Reshaping a nanobody against a cystatin domain

The nanobody covers one face of a cystatin domain-containing protein from Amniota, a stretch of β-sheet with exposed tyrosines, bordered by a short hydrophobic loop and a proline-rich segment. The structures, and every rise, fall or lack of change in binding, are computed estimates rather than measurements.

Target: RLAGGEACSSPSPALQTRGTAGEAQRIEQKENKVYTVFTAVEYKTQVVAGTNYFIKVDVGQGEHLHLRVFQPLPHKNEAPSLTAYQTGKTANDPLNYF

Starting nanobody: QVQLVESGGGLVQAGGSLRLSCAASGYTFSNYNFGWYRQAPGKERELVAGINDGGDSTYYADSVKGRFTISRDNAKNTVYLQMNSLKPEDTAVYYCAATDVLRIGTYYWGQGTQVTVSS

Co-folded model of the target and the binder:
Amino acid sequence: RLAGGEACSSPSPALQTRGTAGEAQRIEQKENKVYTVFTAVEYKTQVVAGTNYFIKVDVGQGEHLHLRVFQPLPHKNEAPSLTAYQTGKTANDPLNYF
Amino acid sequence: QVQLVESGGGLVQAGGSLRLSCAASGYTFSNYNFGWYRQAPGKERELVAGINDGGDSTYYADSVKGRFTISRDNAKNTVYLQMNSLKPEDTAVYYCAATDVLRIGTYYWGQGTQVTVSS
Repeated sequence: RLAGGEACSSPSPALQTRGTAGEAQRIEQKENKVYTVFTAVEYKTQVVAGTNYFIKVDVGQGEHLHLRVFQPLPHKNEAPSLTAYQTGKTANDPLNYF
Repeated sequence: QVQLVESGGGLVQAGGSLRLSCAASGYTFSNYNFGWYRQAPGKERELVAGINDGGDSTYYADSVKGRFTISRDNAKNTVYLQMNSLKPEDTAVYYCAATDVLRIGTYYWGQGTQVTVSS
């Protein structure tokens, strides 16, 4: 929910600085869309050999995306990558591992 | 400034147990994922076990599954590695590492604690 009646906070600093513009651009190309709103509103992490970040993103008009971003282990010296995403979500759809 | 201090290492006979502790200071503990890494002489550092910020996701290397358990105590700002059924192959310097879930790619390392398992 993004209504001003709740503390619908800005995404965390890490989510804001993660280069979400790069993820938005990749998804825009695949979906043939333009996202003028691309705000991370929820996240959860899963420890693997590295870290999967699952991120709920508000893209406006009540539509949400769920992203999976993989961060390799530090000694790999590799950038995070968008490995999967789901469209057609709402604010009420729970963020699950996928 | 963020600091991680490992303790609990030592010399132990094969089949024995040790519990390592990693005390964290200087930041909000609940914002971090933690991992235990180890490095034996002449080998690359490897991830042994990891735990996410919520404590609901854990990872173990195949070589330690069923023997090692990672846990965290947010009230004490401490991460633990319970090591059971130790083998000489577990001999290494063990490092605690923290990853800021709010700033992906940011890593902090402790100075390490030596674990030596004699046959």

Numbering is sequential along each chain. Initially the binder's CDR2 lies along target Thr45 to Ala49, CDR3 covers Tyr43 and Tyr53, and the framework meets Leu73 and Pro74. Each variant is built on and compared with the baseline, the best design so far. Swapped residues are always the binder's, and the partners they touch are the target's.

We begin in CDR2 with Gly50Leu and Tyr59Phe. The glycine grazes Val47, and the tyrosine rests on Val47, Val48 and Ala49. Computed binding goes up, making this the baseline. Leu50 reaches both Val47 and Leu73, while Phe59 keeps the tyrosine's partners. Filling a hydrophobic gap is a plausible gain, though neither swap is tested alone.

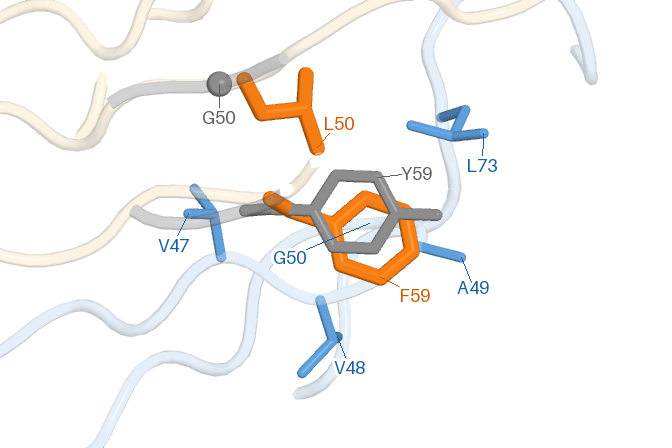
Gly50Leu and Tyr59Phe near target Val47, Val48, Ala49 and Leu73, with old side chains gray, new ones orange and target residues blue. Throughout, dashed lines are the polar contacts of just the one model drawn; the description keeps to bonds found in a majority of the models.

Ser30Gly changes a CDR1 residue with no lasting contact, and Leu102Phe a CDR3 residue that lies against Pro13 and Tyr43 and pairs its backbone with Ala14. Computed binding holds level, so the baseline stands. Gly30 finds no partner. Phe102 touches Gly4, Ser12 and Tyr43 and pairs with Leu15 instead, apparently an even trade.

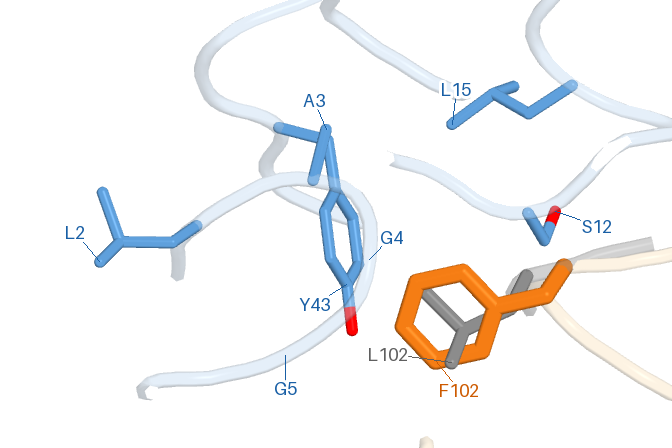
Leu102Phe with target Gly4, Ser12, Leu15 and Tyr43.

The next variant combines Asn31Glu, Asp53Trp, Arg103Glu and Ile104Phe. Asn31 brushes Tyr43, and Arg103 brushes Ala14. Asp53 forms a salt bridge with Arg1 and a hydrogen bond with Thr45, while Ile104 sits among Thr17, Tyr53, Gln71 and Pro80. Computed binding goes down, and the binder cannot be placed reliably. Losing the salt bridge or crowding position 104 could each contribute.

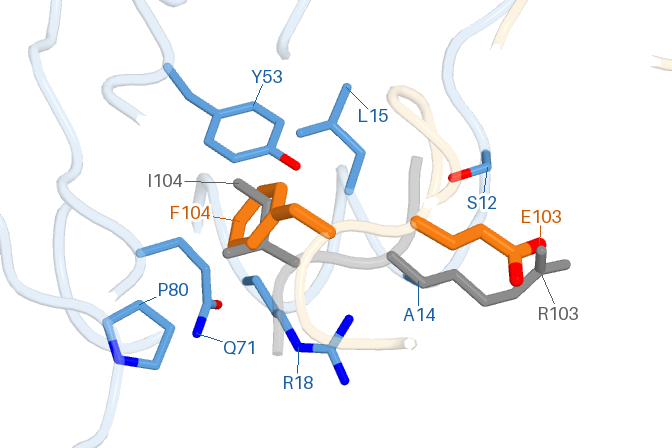
Ile104Phe and Arg103Glu with target Ala14, Tyr53, Gln71 and Pro80.

Leu50Phe and Ile104Arg replace two aliphatic contacts, one against Val47 and Leu73, the other around Tyr53 and Pro80. Down goes computed binding, a long way, with no dependable model of the complex. The ring may be too bulky, or the arginine's charge too costly to bury.

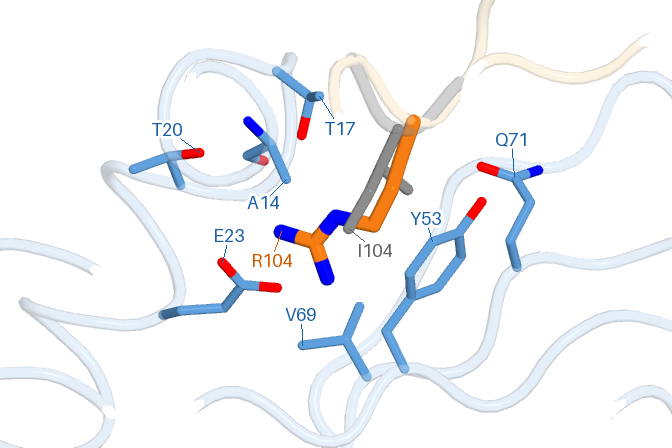
Ile104Arg, laid onto the baseline's pose, with target Thr17, Tyr53, Val69 and Gln71.

Asp100Asn neutralizes a residue on the fringe of Tyr53, and Leu102Phe again replaces the leucine beside Pro13, Ala14 and Tyr43. Computed binding barely moves, and neither swap is kept. Asn100 stays peripheral. Phe102 now lies on Ala3 and Tyr43 without the backbone pairing, suggesting that the target's N-terminal loop can settle around it in several ways.

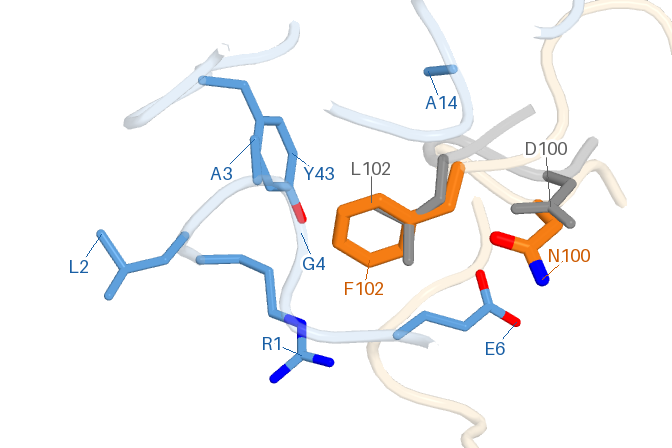
Leu102Phe and Asp100Asn with target Ala3, Glu6 and Tyr43.

Ser57Asp alters a residue hydrogen-bonded to the Val47 backbone, and Ile104Phe enlarges the one between Tyr53, Gln71 and Pro80. There is a steep drop in computed binding, and the pose becomes uncertain. A charged aspartate cannot donate a side-chain hydrogen bond as serine can. Position 104 also looks sensitive, although it never changes alone.

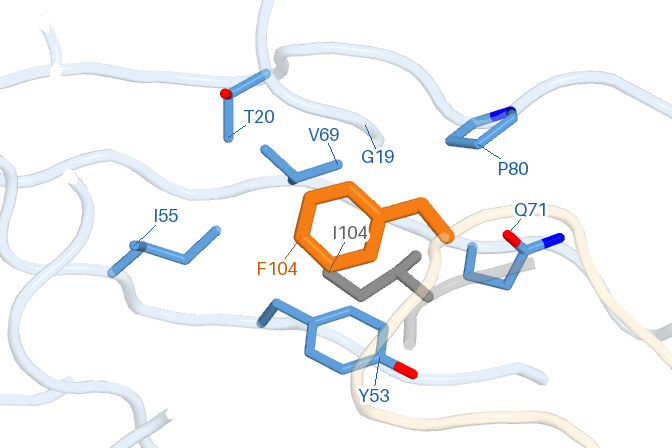
Ile104Phe with target Tyr53, Ile55, Gln71 and Pro80.

Phe59Leu and Tyr107Met remove aromatic rings from the Val47 to Ala49 loop and from Pro74, respectively. Computed binding goes down, leaving no trustworthy pose. Flat rings may cover these surfaces better than flexible aliphatic chains do.

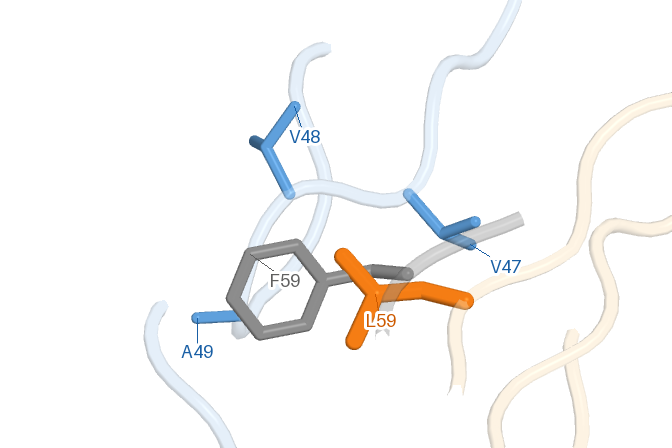
Phe59Leu with target Val47, Val48 and Ala49.

Now Leu102Phe, at the Pro13 and Tyr43 contact, comes with Gly105Lys, at a glycine whose backbone bonds to Gln71. The pair sends computed binding up and becomes the baseline. Phe102 lies against Ser12, Leu15 and Tyr43, with backbone bonds to Ser12 and Leu15, while Lys105 has no stable partner. Binder Ile104 trades Tyr53 and Gln71 for Arg18. Since the earlier Phe102 variants were neutral, the gain may depend on this rearrangement of CDR3.

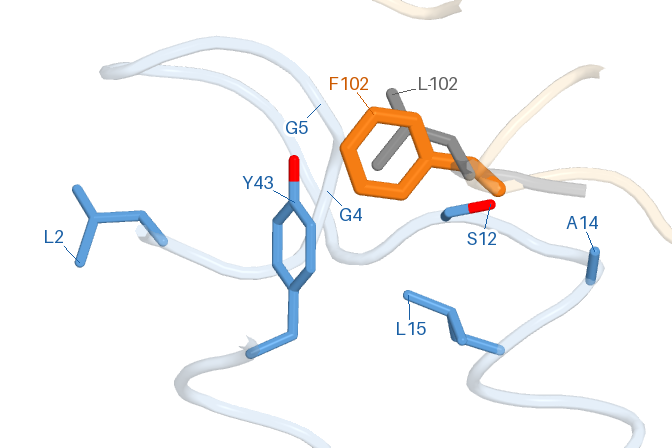
Leu102Phe with target Ser12, Leu15 and Tyr43.

Asn52Leu, made alone, replaces a CDR2 residue that hydrogen-bonds to both the backbone and side chain of Thr45. Computed binding goes down sharply, and no convincing pose remains. Leucine is similar in size but cannot make those bonds, which marks the amide as a likely anchor.

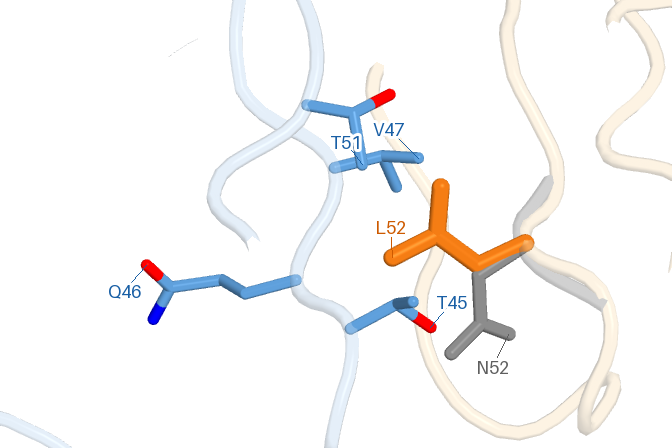
Asn52Leu, laid onto the baseline's pose, with target Thr45, Gln46 and Val47.

Phe102Arg puts a charge in place of the ring lying on Ser12, Leu15 and Tyr43. With it, computed binding goes down. The arginine only skims Ser12, Ala14 and Leu15, losing Tyr43 and the backbone bonds, despite a new salt bridge from binder Asp56 to Arg1. This site seems to prefer a hydrophobic side chain.

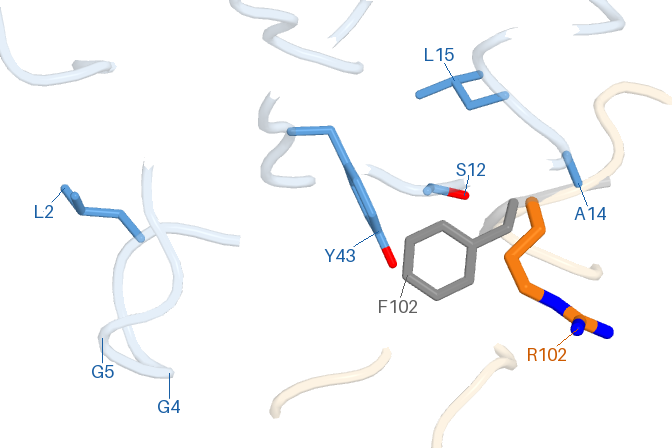
Phe102Arg with target Ser12, Ala14, Leu15 and Tyr43.

Gly54Ala adds a methyl group to a residue just within reach of Arg1. Computed binding is essentially unchanged, and the glycine stays. Alanine makes the same glancing contact, so it probably buries little extra surface.

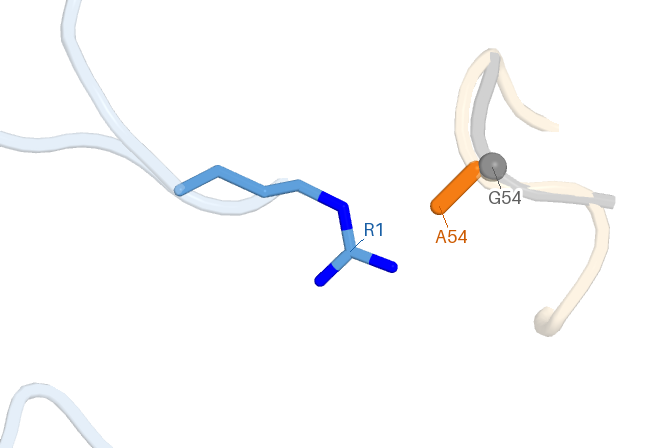
Gly54Ala with target Arg1.

Thr99Glu lengthens a CDR3 side chain that scarcely meets Pro74. Computed binding goes up, and the glutamate joins the baseline. It hydrogen-bonds to Thr51 and Tyr53, while binder Asn33 shifts its own bond from Thr51 to Tyr53. The carboxylate appears to reach hydroxyls that threonine was too short to use.

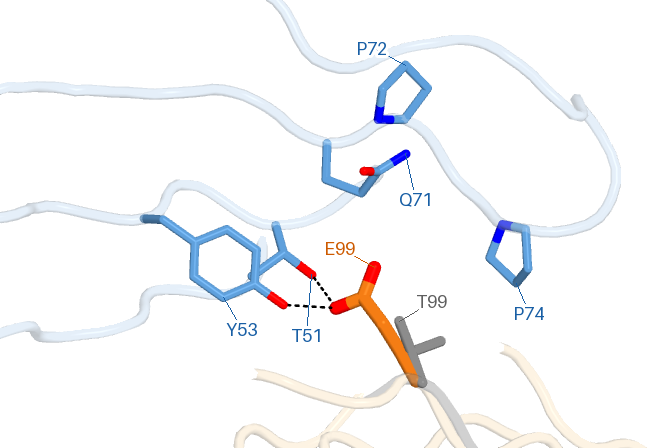
Thr99Glu with target Thr51, Tyr53 and Pro74.

Ile51Leu changes a marginal neighbor of Val47, and Phe59His changes the ring over Val47, Val48 and Ala49. The variant ties the baseline in computed binding and is set aside. Both new residues keep their predecessors' contacts, suggesting that a flat shape matters more at 59 than strong hydrophobicity.

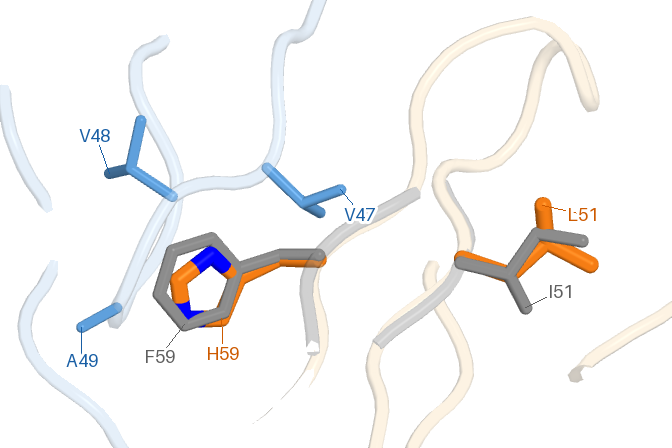
Phe59His and Ile51Leu with target Val47, Val48 and Ala49.

Phe59Arg replaces that same ring on the valine loop, while Glu99Leu replaces the partner of Thr51 and Tyr53. This takes computed binding far down. Arg59 keeps Val48 and Ala49 but misses Val47. Leu99 settles on Pro74 with no hydrogen bonds, and binder Tyr37 loses Pro74 and His75. Both swaps probably cost something.

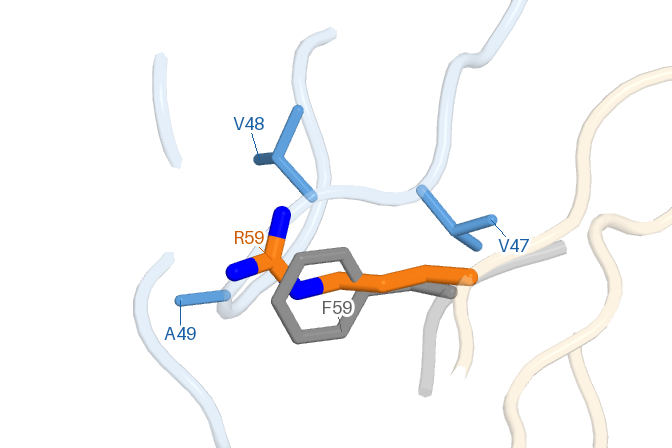
Phe59Arg with target Val47, Val48 and Ala49.

Glu99Arg reverses the charge facing Thr51 and Tyr53, and Lys105Leu replaces a lysine loosely near Gln71, Glu78 and Ala79. Computed binding goes down heavily. Arg99 turns toward Gln71 and Pro74 and bonds to the Pro72 backbone, Leu105 holds nothing, and binder Leu50 loses Leu73. Abandoning the two hydroxyls is the likeliest cause, as the previous variant also suggests.

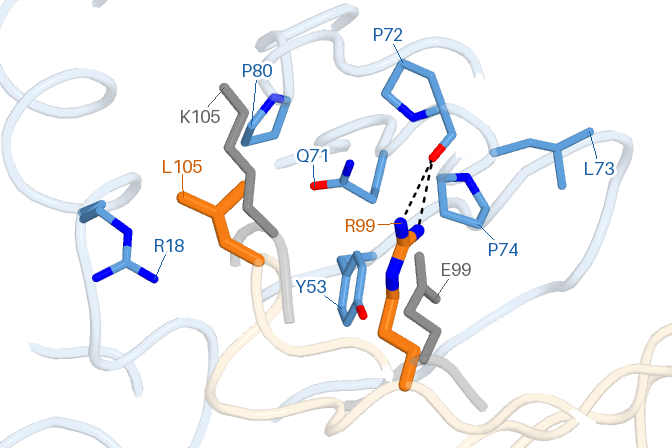
Glu99Arg and Lys105Leu with target Tyr53, Gln71, Pro72 and Pro74.

Asn31Arg, Asp100Asn, Lys105Gly and Tyr107Phe come together. Beforehand, Asn31 is unengaged, Asp100 bonds to Arg18 through backbone, Lys105 hovers near Gln71, and Tyr107 bonds to Gln71 and rests on Pro74. Up goes computed binding, and all four are carried forward. The restored Gly105 regains its backbone bond to Gln71, Phe107 lies on Gln71 and Pro74, and binder Ile104 returns to Tyr53 and Pro80. Arg31 and Asn100 merely brush Gly5 and Tyr53, respectively. CDR3 may sit more snugly, but no single swap can claim the gain.

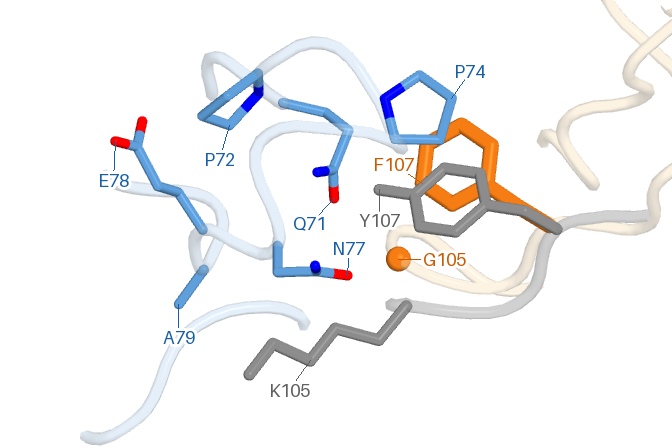
Tyr107Phe and Lys105Gly with target Gln71, Pro72 and Pro74.

Another variant joins Gly54Leu, Ser57Leu, Phe102Leu and Gly105Asp. Gly54 grazes Arg1, Ser57 bonds to the Val47 backbone, Phe102 covers Gly4, Gly5 and Tyr43 while pairing with Leu15, and Gly105 bonds to Gln71. The result is a large fall in computed binding. Asp105 gains a salt bridge to Arg18, but Leu54 touches nothing, Leu57 loses the Val47 bond, and Leu102 lies on Pro13 and Tyr43 without the pairing. Binder Asn52 also lets go of Thr45, so disruption of CDR2 probably outweighs the new bridge.

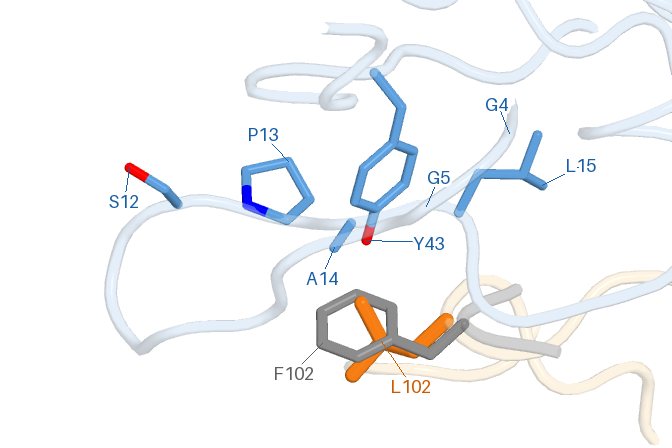
Phe102Leu with target Gly4, Pro13, Leu15 and Tyr43.

The best design is therefore the baseline carrying Asn31Arg, Gly50Leu, Tyr59Phe, Thr99Glu, Asp100Asn, Leu102Phe and Tyr107Phe, with position 105 back at glycine. Its computed binding is far above the start's, and its interface is modelled with confidence.

Final nanobody: QVQLVESGGGLVQAGGSLRLSCAASGYTFSRYNFGWYRQAPGKERELVALINDGGDSTFYADSVKGRFTISRDNAKNTVYLQMNSLKPEDTAVYYCAAENVFRIGTFYWGQGTQVTVSS

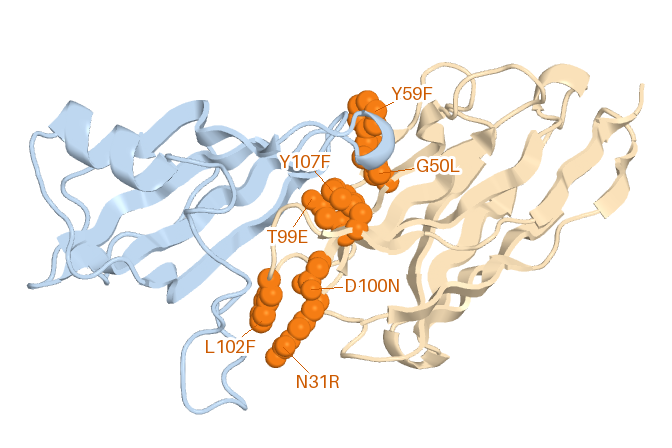
The final complex, target pale blue and binder pale orange, with side chains that differ from the start as orange spheres.

The predictions favor a binder with precise polar anchors set among hydrophobic contacts. Single swaps give the clearest evidence, supporting asparagine at 52 for target Thr45, glutamate at 99 for Thr51 and Tyr53, and phenylalanine over arginine at 102, against Tyr43 and the N-terminal loop.

Combined swaps suggest keeping binder Asp53 for target Arg1 and Ser57 for the Val47 backbone. They favor leucine at 50 between Val47 and Leu73, a flat ring at 59 over the valine loop, isoleucine at 104 beside Tyr53 and Pro80, and an aromatic at 107 on Pro74. What the predictions discourage is replacing those polar anchors with hydrophobic residues, enlarging position 104, or putting arginine at 59, 99 or 102.